# Nanobody mutations at the interface with a HigA antitoxin

The target is a HigA family addiction module antitoxin from Bacillota, or possibly one domain of it. Its binding site is largely helical, with hydrophobic side chains bordered by charged residues and loops.

Target sequence: MIKSKTFIATPPGATLKEQLEERNMTQTEFASMLGITQKHMSNLIHGKTALTQEMARKLELALGVPATFWMNLETIYQQKRIRAEEENARDKARGRGASMPIYFQHK

Starting nanobody (VHH): EVQLVESGGGVVQPGRSLRLSCAASGFELSSYGMHWVRQAPGKGLEWIGWISNDGRTKYNPSLKSLVTISRDDSTNTLYLQMNSLRAEDTAIYYCARIGFEDEPDLGIYWGKGTLVTVSS

Predicted structure:
Amino acid sequence: MIKSKTFIATPPGATLKEQLEERNMTQTEFASMLGITQKHMSNLIHGKTALTQEMARKLELALGVPATFWMNLETIYQQKRIRAEEENARDKARGRGASMPIYFQHK
Amino acid sequence: EVQLVESGGGVVQPGRSLRLSCAASGFELSSYGMHWVRQAPGKGLEWIGWISNDGRTKYNPSLKSLVTISRDDSTNTLYLQMNSLRAEDTAIYYCARIGFEDEPDLGIYWGKGTLVTVSS
Repeated sequence: MIKSKTFIATPPGATLKEQLEERNMTQTEFASMLGITQKHMSNLIHGKTALTQEMARKLELALGVPATFWMNLETIYQQKRIRAEEENARDKARGRGASMPIYFQHK
Repeated sequence: EVQLVESGGGVVQPGRSLRLSCAASGFELSSYGMHWVRQAPGKGLEWIGWISNDGRTKYNPSLKSLVTISRDDSTNTLYLQMNSLRAEDTAIYYCARIGFEDEPDLGIYWGKGTLVTVSS
């Protein structure tokens, strides 16, 4: 999760974590099912790697949630992440952190 | 070339059992995890279960008491045993292999499917 004063960017991995919990699947077990490393699974859960089209197809196979759903979440995440990072960079450049007024509304 | 061919589908009465087969070629089943999925008419994919390369299984909780996945490494064949079939089990059934991310074949290999119709 990436956040700023105005924006919260939640990665698709947060939704994936919830889906695994609802199905009583561990991340280790699910990584094995998808043929990926535990490191890759952790990076996906925490938004440290992009959720690719190929991963979205694997998730559809294993969870029954359409690949387009995952790709839409990734698109939204990247858009919000960029906005949050821009706001944080602007706040750092001003030398003012958590107390800055929220005003980043159209970029 | 990796190929998966499902068979054993057909029309079956409610309450009966059915065993589906998935013949694999181009790879050894004992080297990969394998999945069964199904798609009912007009519905999305539903995951049935998985068998690991070393034979451990995991099932969709809603189907756990009704299905069993097994394989025969000597014939390179994956099986899906389904019991107490219901009308809602009518679907096309697929086996699938997911490649490891560090291998050249990282994609998903699907069979062509086998149709199971549960009808009285």

Numbering is sequential along each chain and follows no antibody scheme. All structures are models, and each mutation's effect on binding is computed rather than measured. Every mutant is made from, and compared with, the incumbent, the best binder design so far.

## Lys58 to Ala and Glu101 to Ala

Binder Lys58, in CDR2, forms a salt bridge with target Glu29 and contacts Asn24 and Met25. Glu101, in CDR3, hydrogen-bonds to target Gly35, Thr37 and His40. With both shortened to alanine, predicted affinity decreases. No reliable pose emerges, but losing polar anchors at both positions is a plausible cause.

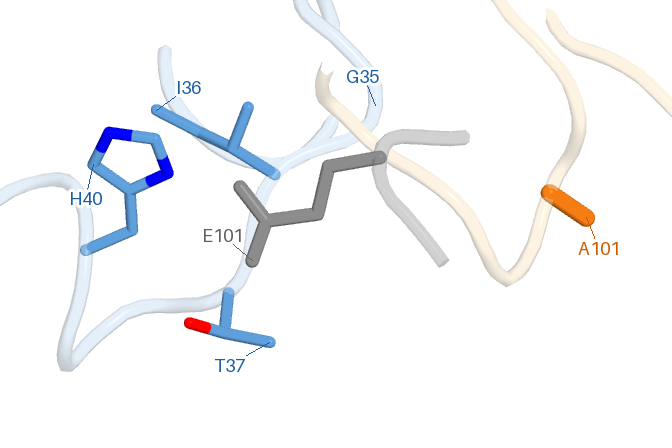
Glu101 to Ala, overlaid on the earlier pose, with the old side chain gray, the new one orange and target Gly35, Ile36, Thr37 and His40 blue. These views use one predicted model apiece and draw its polar contacts as dashes; the text goes by what most predictions agree on, which may be fewer bonds.

## Glu101 to Ser and Leu106 to Ser

Besides its hydrogen bonds, binder Glu101 rests against target Ile36 and His40, while Leu106, also in CDR3, only grazes target Glu54 and Lys58. The double serine mutant is a better predicted binder and becomes the incumbent. Ser101 keeps only the Gly35 and Ile36 contacts, but Ser106 hydrogen-bonds to Glu54 and, through its backbone, to target Lys58. A small polar residue probably suits these charged neighbours well enough to offset the loss.

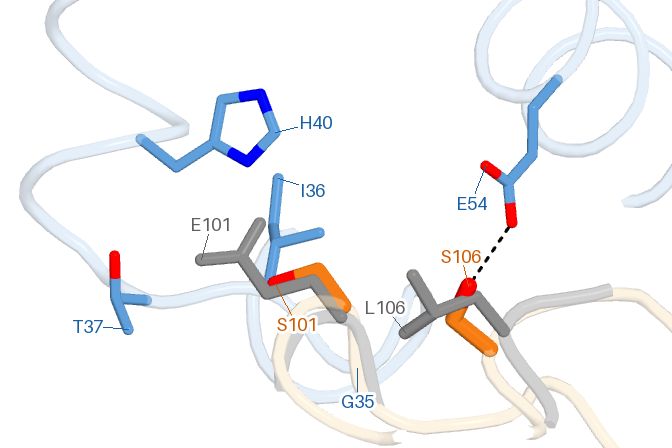
Glu101 to Ser and Leu106 to Ser, with target Gly35, Ile36, Thr37, His40 and Glu54.

## Ile98 to Leu and Phe100 to Met

In CDR3, Ile98 sits against target Leu34, Lys58 and Leu61, and Phe100 covers target Gly35. Predicted affinity is essentially unchanged in this mutant, so the incumbent stays. Leu98 keeps the same partners, as might be expected of an isomer, while Met100 only brushes target Gly35 and Lys58.

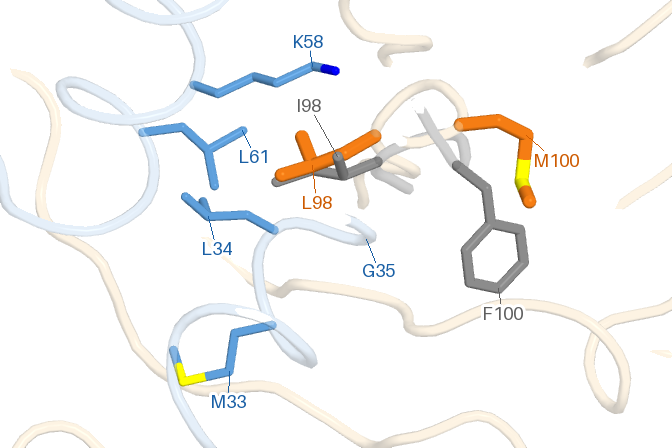
Ile98 to Leu and Phe100 to Met, beside target Leu34, Gly35, Lys58 and Leu61.

## Lys58 to Arg and Ile108 to Met

Binder Lys58 pairs with target Glu29, and Ile108 in CDR3 lies against target Arg57, Lys58 and Leu61. Together, these mutations are predicted to impair binding. Arg58 retains the salt bridge and Met108 the same neighbours, but backbone hydrogen bonds from binder Ser101 to target Gly35 and binder Gly107 to target Glu54 disappear. The longer methionine may displace CDR3, although neither mutation is tested alone.

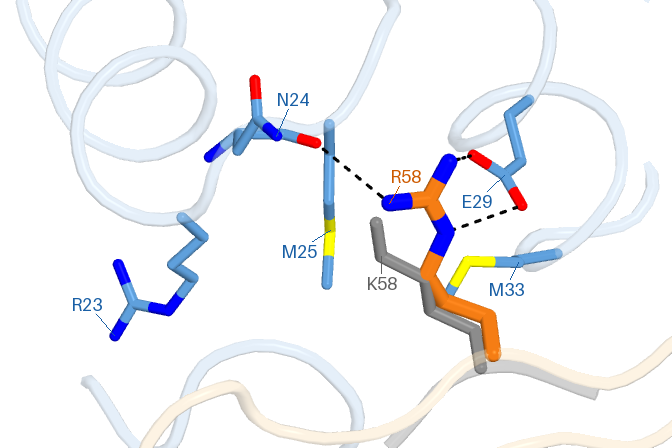
Binder Lys58 to Arg, near target Arg23, Asn24, Met25 and Glu29.

## Ser106 to Arg and Ile108 to Asp

Binder Ser106 hydrogen-bonds to target Glu54 and Lys58, and Ile108 supplies nonpolar contact with target Arg57, Lys58 and Leu61. With charges at both positions, the modelled interaction gets much weaker, and the binder cannot be placed with confidence. Burying aspartate beside Leu61 is probably costly, and arginine may be too large for the serine's place.

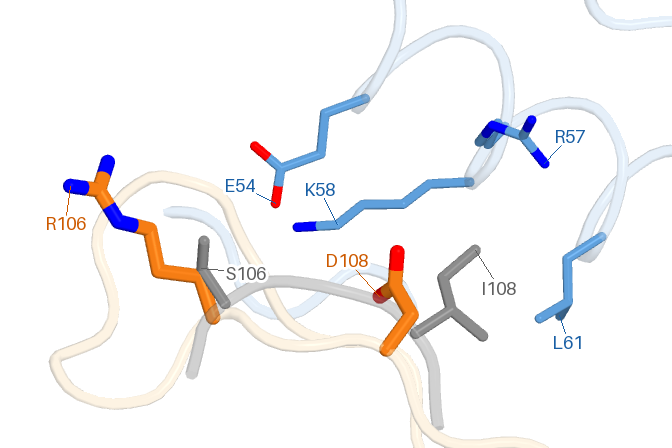
Ser106 to Arg and Ile108 to Asp, overlaid on the earlier pose beside target Glu54, Arg57, Lys58 and Leu61.

## Ala96 to Gly and Phe100 to Gly

Ala96, at the base of CDR3, just reaches target Leu61, while Phe100 lies over target Gly35. Changing both to glycine is predicted to diminish binding. Gly96 has no stable contact, Gly100 hardly meets Gly35, and binder Gly107 loses its bond to target Glu54. Reduced packing and a more flexible loop could both contribute.

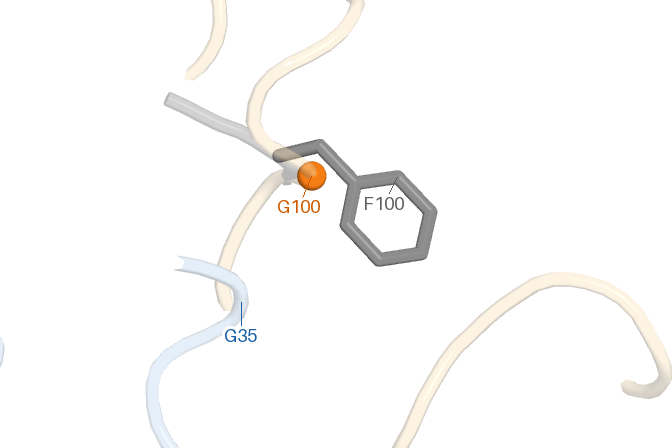
Phe100 to Gly, next to target Gly35.

## Gly33 to Asn and Ser101 to Glu

Gly33 in CDR1 has no lasting target contact, and binder Ser101 touches target Ile36 and bonds backbone to backbone with Gly35. Predicted affinity increases, and both mutations are carried forward. Asn33 hydrogen-bonds to the backbone of target Ser32. Glu101 regains its bonds to target Thr37 and His40, which serine seems too short to reach. These gains apparently outweigh the loss of binder Gly107's bond to target Glu54.

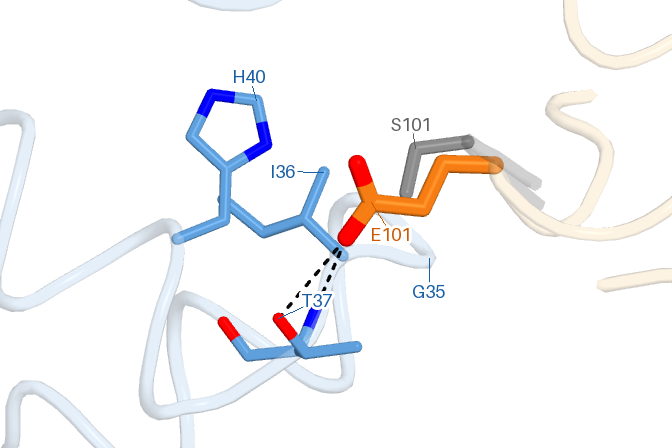
Ser101 to Glu, with target Gly35, Ile36, Thr37 and His40.

## Trp50 to Arg and Gly99 to Asn

Trp50 in CDR2 presses against target Ser32 and Met33, and Gly99 in CDR3 skims target Leu34, Gly35 and Lys58. This mutant is a far poorer predicted binder, with no dependable pose. Arginine likely makes a poor substitute for an aromatic face against methionine, and asparagine may crowd the loop.

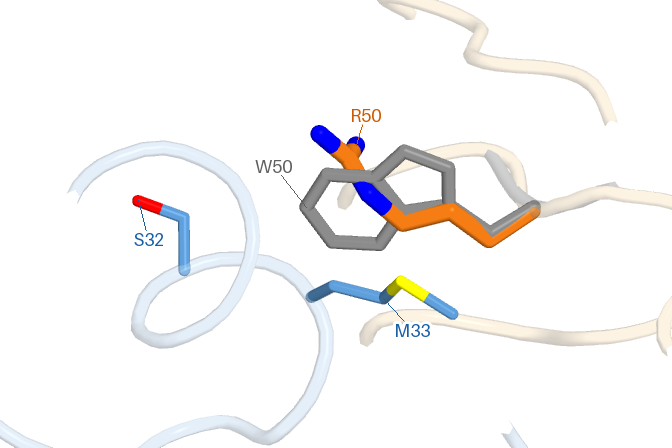
Trp50 to Arg, superimposed on the earlier pose at target Ser32 and Met33.

## Gly99 to Pro and Ser106 to Thr

In the current incumbent, Gly99 makes only glancing contacts, and Ser106 lightly touches target Glu54 and Lys58. The modelled interaction gets weaker with proline and threonine in their places. Pro99 meets target Lys58 and forms a backbone hydrogen bond to it, while Thr106 has no consistent partner. Both replacements restrict the backbone, which may disfavour the bound shape of CDR3.

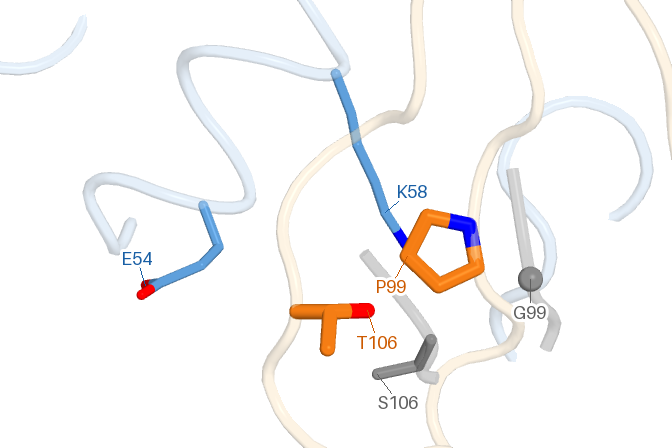
Gly99 to Pro and Ser106 to Thr, near target Glu54 and Lys58.

## His35 to Tyr and Lys58 to Tyr

His35 in CDR1 touches target Met33 and Leu61 and hydrogen-bonds to the Met33 backbone, while binder Lys58 pairs with target Glu29. With tyrosine at both positions, predicted affinity decreases sharply. Tyr35 keeps the hydrogen bond and also reaches target Ala62, but Tyr58 cannot form the salt bridge. Binder Trp50 loses target Ser32, though binder Asn33 and Trp47 gain contacts. The missing charge and crowding by the larger ring at position 35 are both possible causes.

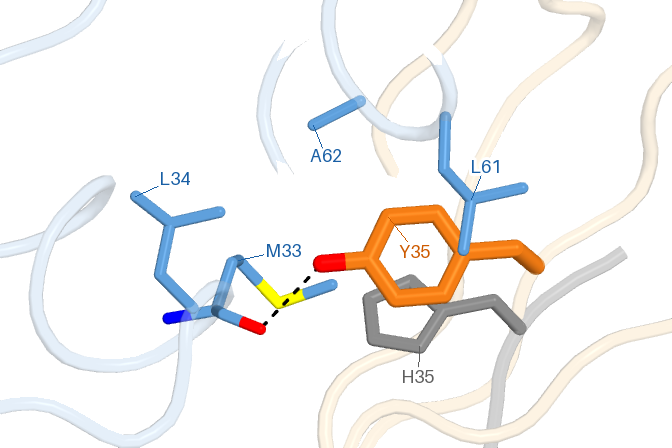
His35 to Tyr, among target Met33, Leu34, Leu61 and Ala62.

## Asn33 to Gly and Lys58 to Arg

Binder Asn33 bonds to the backbone of target Ser32, and binder Lys58 offers only its salt bridge to target Glu29. This pair of mutations is predicted to boost binding, giving a new incumbent. Gly33 gives up the Ser32 bond. Arg58 keeps the salt bridge, lies against target Met25 and hydrogen-bonds to the backbones of target Arg23 and Asn24.

Arginine's broad guanidinium group plausibly helps by serving several acceptors at once. Its earlier pairing with Met108 lowers predicted affinity, however, so the accompanying residues matter.

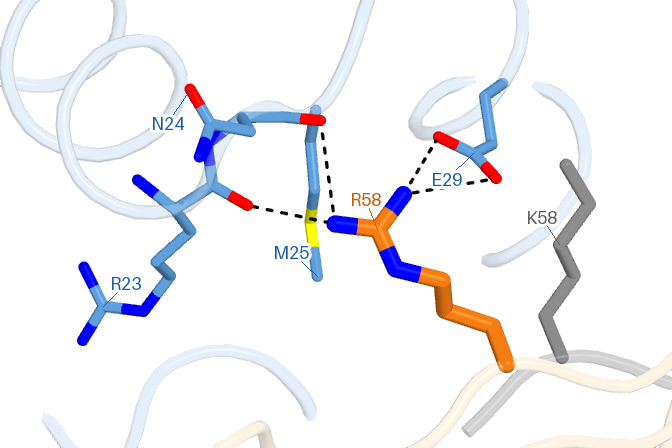
Binder Lys58 to Arg, with target Arg23, Asn24, Met25 and Glu29.

## Glu101 to Ala and Asp105 to Thr

Binder Glu101 engages target Gly35, Ile36, Thr37 and His40, whereas Asp105 in CDR3 has no stable partner. The mutations are predicted to impair binding severely. Neither new residue holds a target contact, and binder Leu45 and Ile98 lose their packing against target Glu60 and Leu61, respectively. Removing the glutamate probably unseats the loop, though Asp105 could also support its shape.

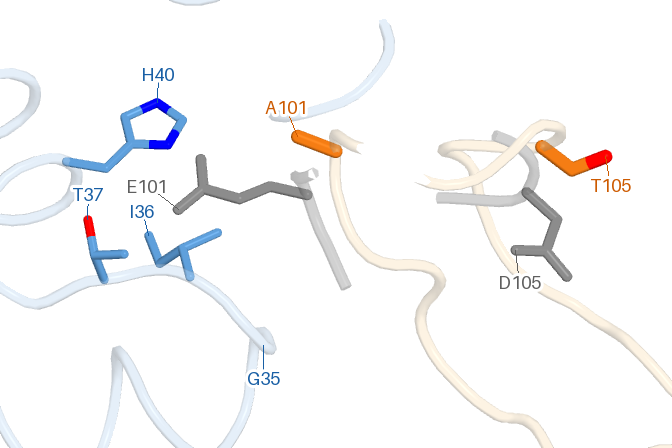
Glu101 to Ala and Asp105 to Thr, with target Gly35, Ile36, Thr37 and His40.

## Gly99 to Leu and Ile108 to Leu

Binder Gly99 lies at the edge of contact with target Leu34, Gly35 and Lys58, and Ile108 rests on target Arg57, Lys58 and Leu61. The double leucine mutant is a much poorer predicted binder, and its placement is uncertain. Added bulk at position 99 is the more drastic change and may cause a clash, but altered branching at 108 could matter too.

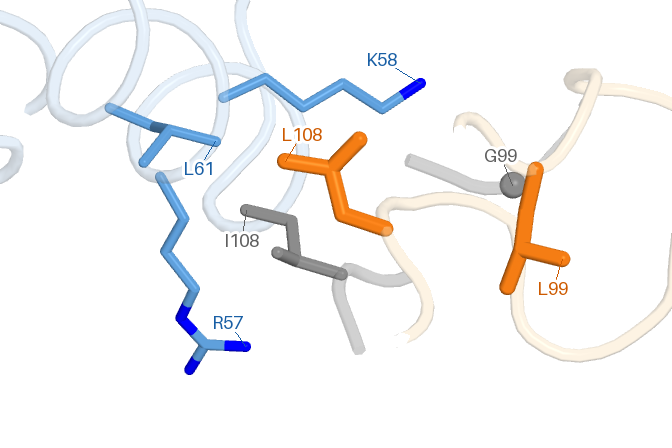
Ile108 to Leu and Gly99 to Leu, with target Arg57, Lys58 and Leu61.

## Gly99 to Glu and Gly107 to Ala

Both CDR3 glycines touch the target only faintly, Gly99 near Leu34, Gly35 and Lys58, and Gly107 near Glu54. Giving them side chains is predicted to diminish binding greatly. No trustworthy pose is available to explain this, but the loop may need the space or backbone angles that glycine allows.

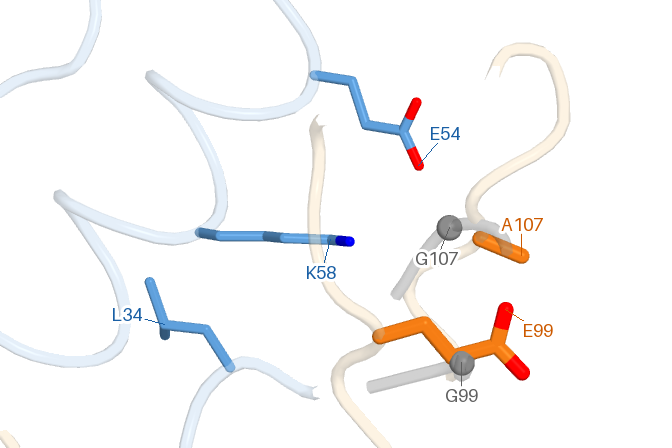
Gly99 to Glu and Gly107 to Ala, overlaid on the earlier pose near target Leu34, Glu54 and Lys58.

## His35 to Phe and Ile98 to Met

Binder His35 bonds to the backbone of target Met33, and Ile98 nestles among target Leu34, Lys58 and Leu61. Here the modelled interaction gets weaker. Met98 keeps those partners, while Phe35 packs without the hydrogen bond. Binder Leu45 loses target Glu60, and binder Trp47 loses target Met25 and Met33. These losses seem to outweigh gains that include a salt bridge from binder Arg56 to target Glu29.

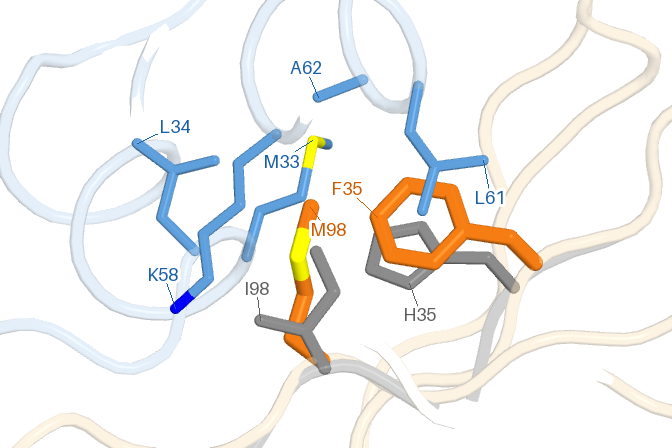
His35 to Phe and Ile98 to Met, among target Met33, Leu34, Lys58, Leu61 and Ala62.

## Ile98 to Leu and Phe100 to Met in the Arg58, Glu101 background

Binder Ile98 still contacts target Leu34, Lys58 and Leu61, and Phe100 still covers target Gly35. When this pair of mutations is made in the present incumbent, predicted affinity decreases. Both new residues keep those partners, and binder Gly99 and Gly107 gain backbone bonds, but Glu101 loses a hydrogen bond to target Thr37. That loss may explain why the same pair is neutral alongside Ser101, which has no such bond.

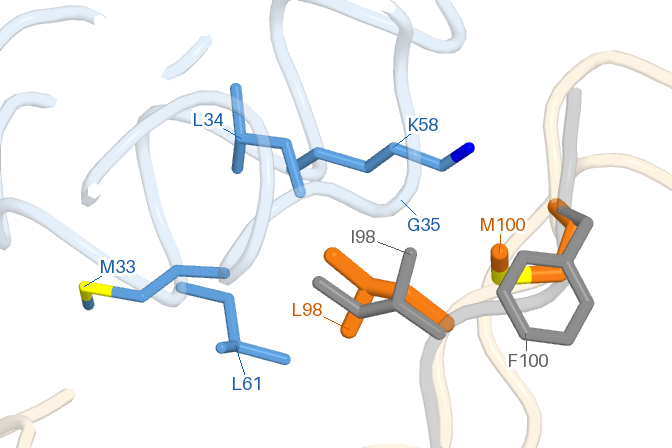
Ile98 to Leu and Phe100 to Met, with target Met33, Leu34, Gly35, Lys58 and Leu61.

## Ile98 to Asp and Phe100 to His

Binder Ile98 and Phe100 present a nonpolar surface to target Leu34, Gly35, Lys58 and Leu61. With these polar replacements, the modelled interaction gets far weaker, and no convincing pose is found. A likely reason is the cost of stripping water from aspartate to place it between leucines.

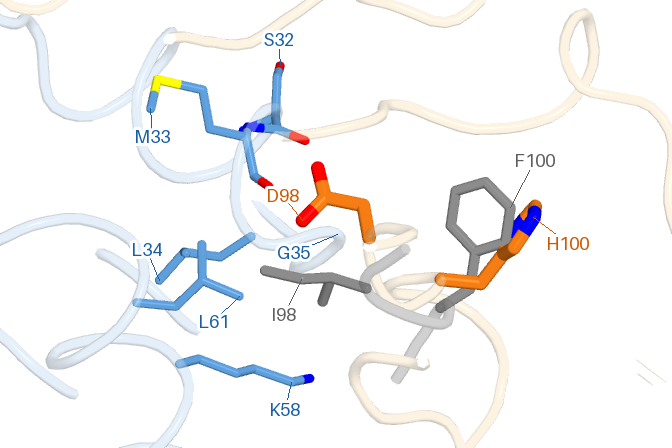
Ile98 to Asp and Phe100 to His, overlaid on the earlier pose beside target Leu34, Gly35, Lys58 and Leu61.

## The resulting design: Lys58 to Arg and Leu106 to Ser

The best design overall is the incumbent produced by Asn33 to Gly and Lys58 to Arg.

Final sequence: EVQLVESGGGVVQPGRSLRLSCAASGFELSSYGMHWVRQAPGKGLEWIGWISNDGRTRYNPSLKSLVTISRDDSTNTLYLQMNSLRAEDTAIYYCARIGFEDEPDSGIYWGKGTLVTVSS

Because binder positions 33 and 101 return to their original residues, it differs from the start only by Arg58 and Ser106. It is a far better predicted binder than the starting nanobody, and its interface is modelled with moderate confidence.

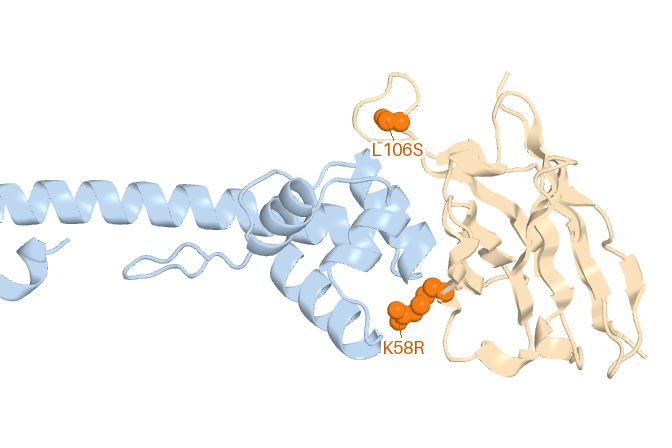
The final complex, with the target pale blue, the binder pale orange and the changed side chains, Arg58 and Ser106, as orange spheres.

## What this target wants from a binder

The predictions favour a hydrophobic centre over target Met33, Leu34 and Leu61. The binder supplies it through framework Val37, Trp47 and Trp110, together with Trp50, Ile98 and Ile108 in the CDRs. Binder His35 adds a ring that both packs and hydrogen-bonds, while Leu45 and Phe100 extend the contact to target Glu60 and Gly35, respectively.

Around this centre, the models prefer closely matched polar side chains. Binder position 58 suits a positive residue, here arginine, that reaches target Glu29 and the nearby backbone. Position 101 suits glutamate for target Thr37 and His40, although serine is tolerated when introduced with Ser106. Position 106 suits a small hydroxyl side chain facing target Glu54.

The predictions argue against acidic residues at binder positions 98 and 108, arginine at 50, alanine at 101, larger rings at 35, loss of the positive charge at 58 and replacement of Gly99. Since every mutant carries paired changes, these preferences for single positions remain inferences.